# Tuning a nanobody against a Streptomyces DUF5133 protein

The target is a DUF5133 domain-containing protein from Streptomyces, possibly just one domain of it. The site is a largely helical surface, with alanines and leucines set among charged side chains.

Target sequence: MVTPLPHVLRALLARHAEACARRLEGDTTASRRALDDAGYTLCVTTGTRSVEEALARADVLLAAARGRHSEGPSPALTSPAAGGGRPAGCPGAGRP

Starting nanobody: EVQLVESGGGLVQPGGSLRLSCAASGRTISNMVVGWFRQAPGQEREFVALIHPIVDITDYSDSAKGRFTISRDNAKNTVYLQMNSLKPEDTGVYFCAAMDLYGGGKYYWGQGTQVTVSS

Numbering is sequential along each chain, not an antibody scheme. All structures here are computed, and every change in binding is a model's estimate rather than a measurement.

At the start, the nanobody's CDR2 lies over target L13, H16 and A17, while CDR3 and several framework residues gather around target C20 to E25. Each candidate adds mutations to the reference, meaning the best design so far.

## The CDR loops around target H16 and C20

The first candidate pairs L101Y with Y102N in CDR3, and predicted binding is weaker. Binder L101 rests on target H16 and L55; tyrosine instead hydrogen-bonds to H16 and reaches V51 and E52. Next door, asparagine only grazes target E52, where Y102 lay against both E52 and L55. Either mutation could be responsible.

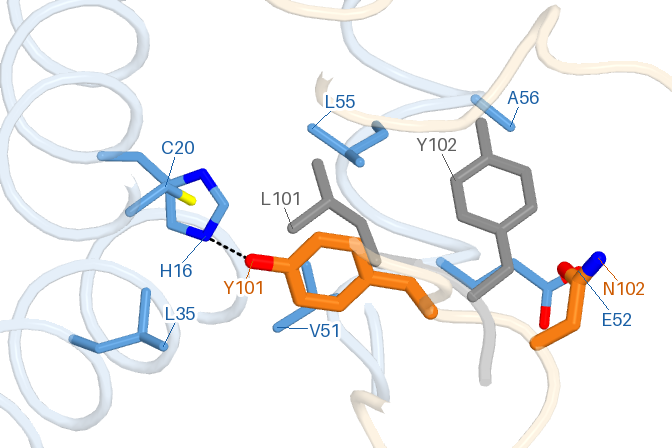
L101Y and Y102N near target H16, V51, E52 and L55, with old side chains gray, new ones orange and target residues blue. Each close-up shows one of several predicted models, with close polar atoms joined by dashes; some don't hold up in repeat predictions, and the text doesn't count them.

L50Y, in CDR2, also weakens predicted binding. The leucine covers target A17, C20 and A21. Tyrosine gains E18 and a hydrogen bond to the backbone of A14, but leaves C20, and binder H52 loses its hydrogen bond to target H16. Leucine probably fits this patch of small side chains better than a long, rigid ring.

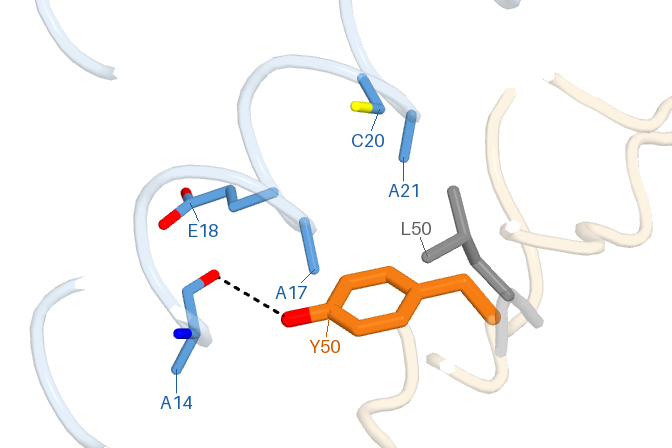
L50Y with target A14, A17, E18, C20 and A21.

With L101I and Y107F together, predicted binding is weaker. Isoleucine, which branches closer to the backbone, trades target H16 and L55 for V51. Phenylalanine stays against target R23 and L24 but lacks the hydroxyl that bonded to D27. Both losses are plausible costs.

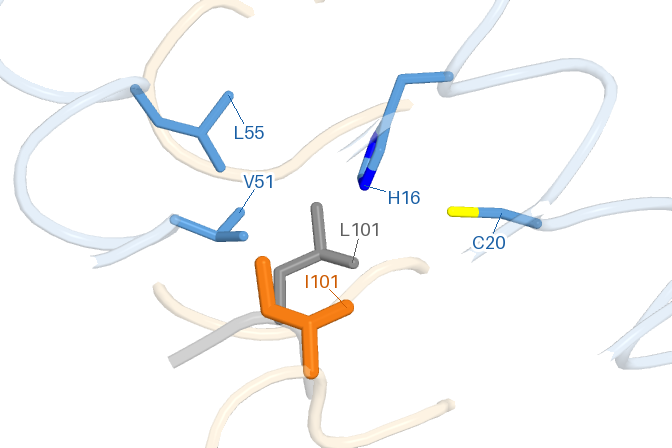
L101I with target H16, C20, V51 and L55.

L101Y alone gives weaker predicted binding too. The ring hydrogen-bonds to target H16 and touches C20, L35 and V51, but leaves L55. Meanwhile binder V55, I57 and Y102 lose their contacts with target L62, A14 and L55, respectively. The extra bulk seems to be accommodated at its neighbors' expense.

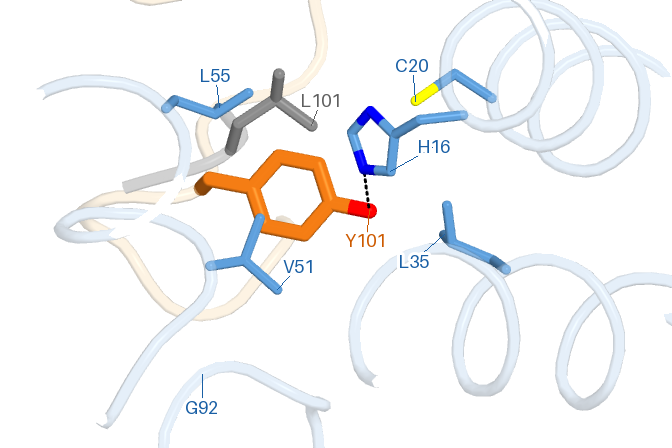
L101Y with target H16, C20, L35, V51 and L55.

Next is H52D in CDR2, and predicted binding is far weaker. The histidine hydrogen-bonds to target H16 and sits against A17; with aspartate, the complex has no reliable placement. A likely reason is the cost of removing water from a carboxylate in mostly nonpolar surroundings.

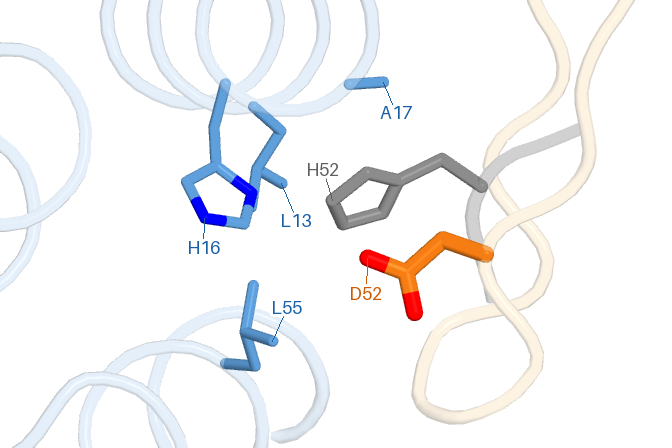
H52D with target L13, H16, A17 and L55.

Combining L50M with A97D makes predicted binding much weaker. Methionine keeps target A17 and A21 but misses C20, and aspartate hardly reaches target L24, which the alanine touched. The nanobody shifts, and binder F47 loses its backbone hydrogen bond to target E25. A charge beside L24 is a reasonable suspect, though it is not tested alone.

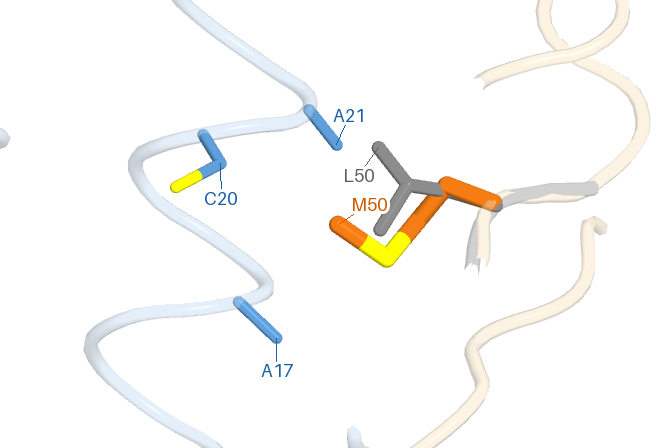
L50M with target A17, C20 and A21, the old binder overlaid on the new pose.

## CDR3 and CDR1, from target L35 to E52

G105Y makes predicted binding stronger and becomes the reference. Glycine only brushes target R23, whereas tyrosine lies against L35 and hydrogen-bonds to H16. Binder Y107 gives up target R23, but filling unused space with a side chain offering both nonpolar surface and a hydroxyl apparently outweighs that.

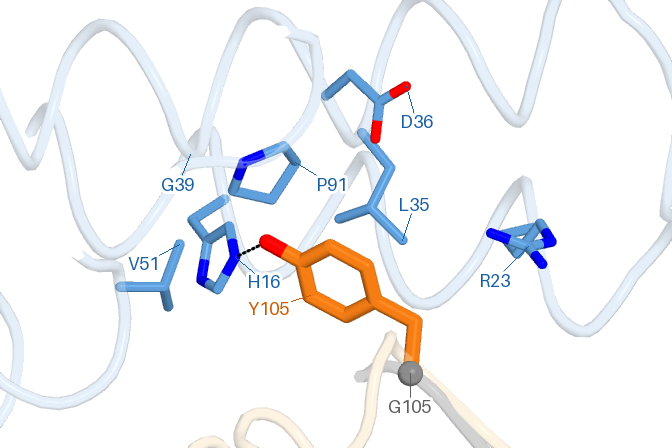
G105Y with target H16, R23, L35 and D36.

For V33D with Y105T, predicted binding is far weaker. No dependable pose emerges, so there are no new contacts to read. In the reference, binder V33 in CDR1 touches target C20, and Y105 spans H16 and L35. Burying a charge against the cysteine could be costly, but the shorter side chain at 105 may contribute.

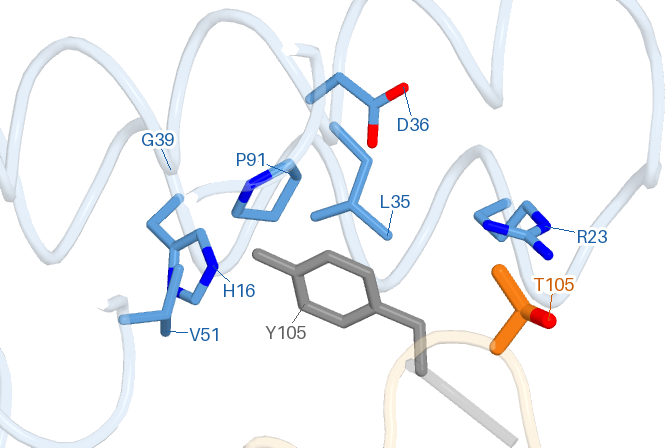
Y105T near target H16, R23 and L35, the variant overlaid on the earlier design's pose.

S30R with Y102S yields stronger predicted binding, and both mutations join the reference. Binder position 30 has no consistent target contact as either serine or arginine. At 102, serine keeps target E52 and gives up L55, while binder I57 loses target R10. The contacts do not explain this gain.

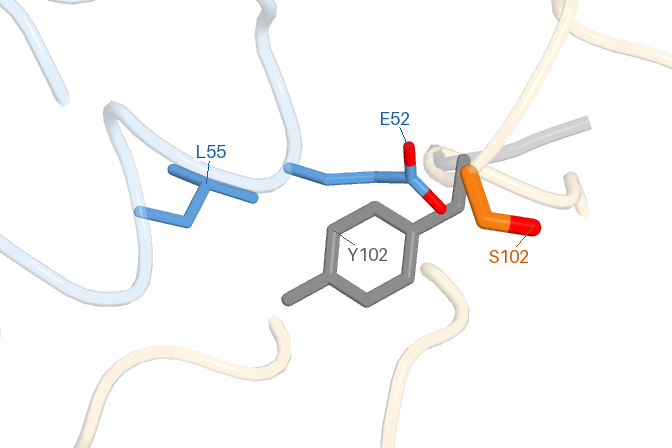
Y102S with target E52 and L55.

H52I with S102G leaves predicted binding about the same, so the reference stands. Isoleucine keeps target A17 and L55 and adds C20, while glycine lets go of E52. Binder P53 and V55 pick up target L55, but the hydrogen bonds from binder positions 52 and 105 to target H16 both disappear. Nonpolar packing may be compensating for them.

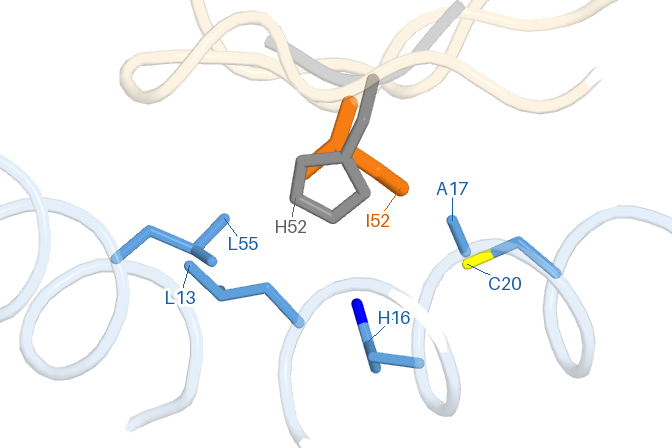
H52I with target L13, H16, A17, C20 and L55.

Predicted binding is essentially unchanged by V33A with Y105N, and neither is kept. Alanine still touches target C20, and asparagine still reaches L35, though without the hydrogen bond to H16. Both positions can therefore shrink together, which suggests that aspartate's charge was the larger problem in the V33D candidate.

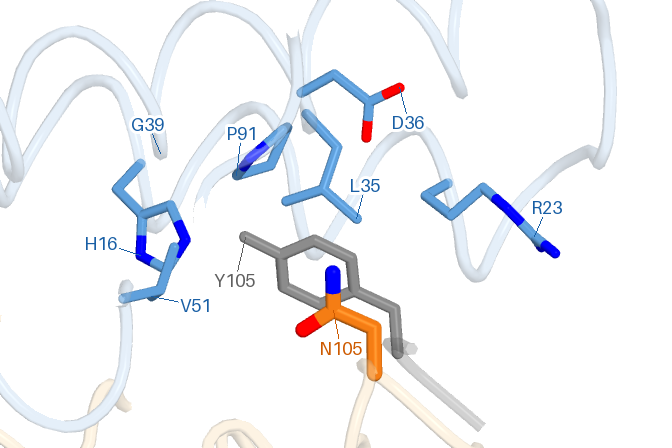
Y105N with target H16, R23, L35 and D36.

After M99L, predicted binding is weaker. Methionine stretches across target C20, R23, L24 and L35, while leucine keeps only C20 and L24. Binder I54, L101 and S102 also lose contacts, although others form. Both side chains are hydrophobic, so methionine's reach and flexibility are probably what matter.

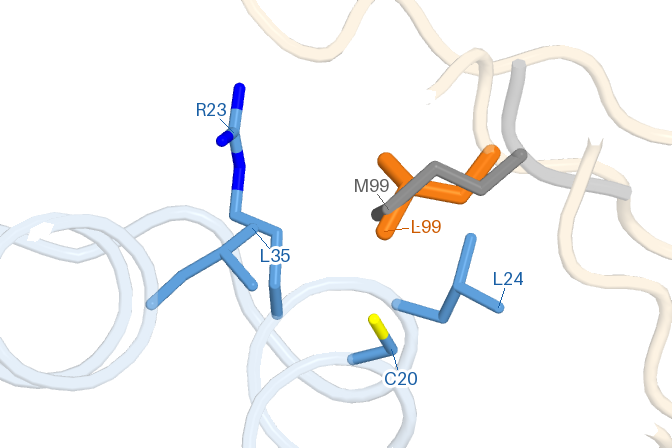
M99L with target C20, R23, L24 and L35.

S102T makes no appreciable difference to predicted binding, and serine stays. Threonine touches target E52 just as serine does, and its extra methyl finds no new partner.

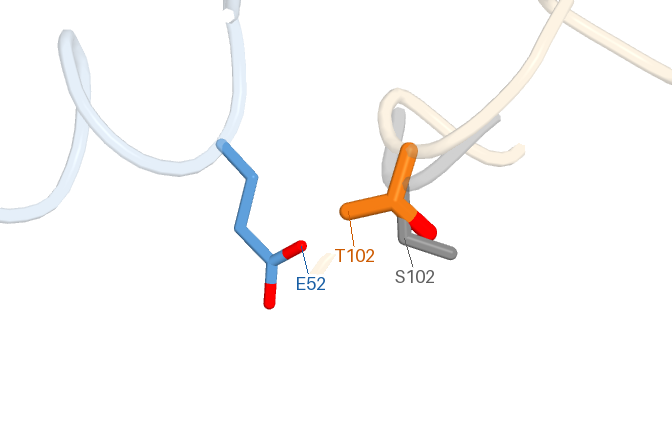
S102T with target E52.

## The helical face from target R10 to A21

Pairing L50Y with L101F weakens predicted binding. Tyrosine keeps target A17 and adds E18, but abandons C20 and A21. Phenylalanine retains target H16 and L55 and adds C20 and V51, while binder S102 loses target E52. Since L50Y was unfavorable alone in an earlier reference, this says little about phenylalanine itself.

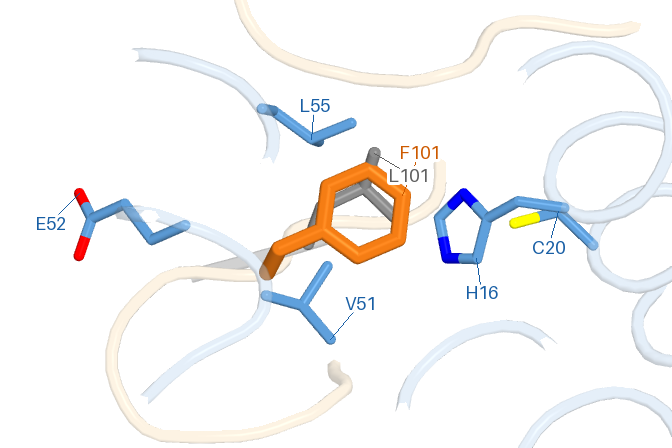
L101F with target H16, C20, V51 and L55.

With H52L and I57F, predicted binding is stronger, and this candidate becomes the reference. Leucine gives up histidine's hydrogen bond to target H16 and its contact with L55, settling on L13 and A17. Where binder I57 touched only target L13, phenylalanine spreads over R10, L13, A14 and A17. Binder P53 and I54 also gain contacts on the target helix carrying L55. Small alanines leave room for a flat ring, so broader nonpolar coverage is a plausible explanation, though the credit cannot be divided between the mutations.

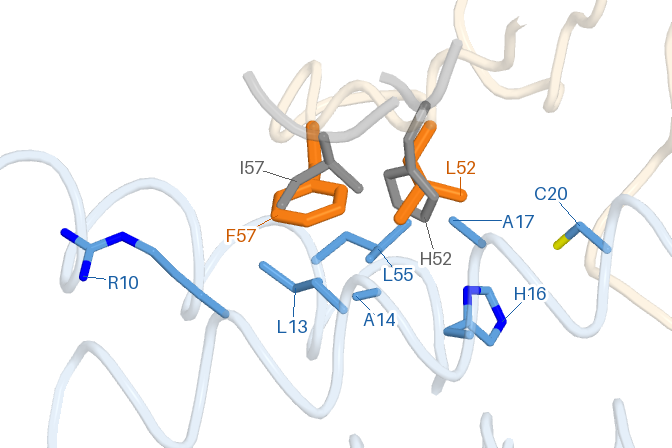
H52L and I57F with target R10, L13, A14, H16 and A17.

Binder mutation D59Y leaves predicted binding about level and is not adopted. The aspartate touches target A17 and sits near the like-charged E18. Tyrosine removes that pairing and covers target A14, A17 and E18, but binder F57 loses target A17 and L101 loses V51. The neighboring rings may be competing for the same surface.

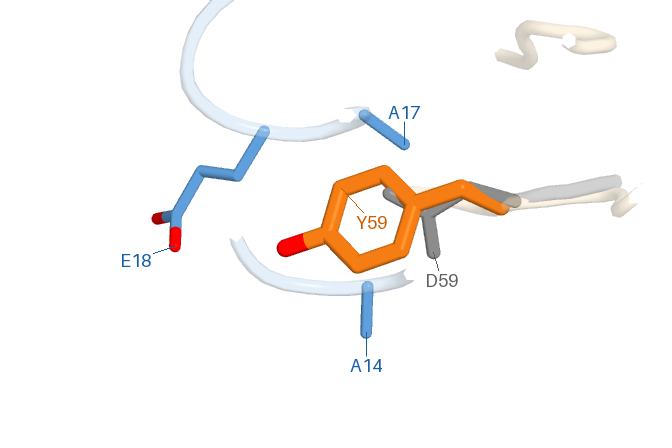
D59Y with target A14, A17 and E18.

## The whole interface

The best design carries S30R, H52L, I57F, Y102S and G105Y. Its predicted binding is far stronger than the starting nanobody's, and its interface is modelled with confidence.

Final sequence: EVQLVESGGGLVQPGGSLRLSCAASGRTIRNMVVGWFRQAPGQEREFVALILPIVDFTDYSDSAKGRFTISRDNAKNTVYLQMNSLKPEDTGVYFCAAMDLSGGYKYYWGQGTQVTVSS

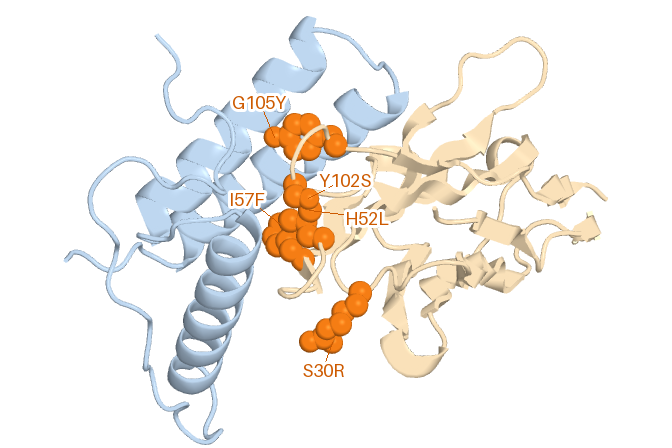
The final complex, with the target pale blue, the binder pale orange and side chains that differ from the start as orange spheres.

The predictions favor a continuous, mostly nonpolar cover over the target helix from R10 to L24. In CDR2, that means leucine at binder position 50 on target A17, C20 and A21, with L52 and F57 together around L13 and A17. Binder P53, I54 and V55 extend the cover to target L55. Small, uncharged side chains at binder positions 33 and 97 meet target C20 and L24, and framework F37, F47 and W109 enclose the A21 to E25 end.

In CDR3, the predictions favor long, flexible M99 and leucine at 101, against target H16 and V51. Position 102 tolerates small polar residues. Tyrosine improves on glycine at 105, although asparagine is tolerated alongside V33A. In the final model, binder Y105 lies along target R32, L35 and D36 and hydrogen-bonds to D36, so its earlier bond to H16 appears dispensable. Binder Y107 keeps its hydrogen bond to target D27, and G104 makes a backbone hydrogen bond to R23.

The clearest thing to avoid is a new negative charge on the nonpolar face. Aspartate at binder position 52 sharply weakens predicted binding, as do the pairs that introduce it at 33 or 97. Tyrosine at 50 or 101 is also disfavored despite offering a new hydrogen bond, probably because it disturbs the packing around it.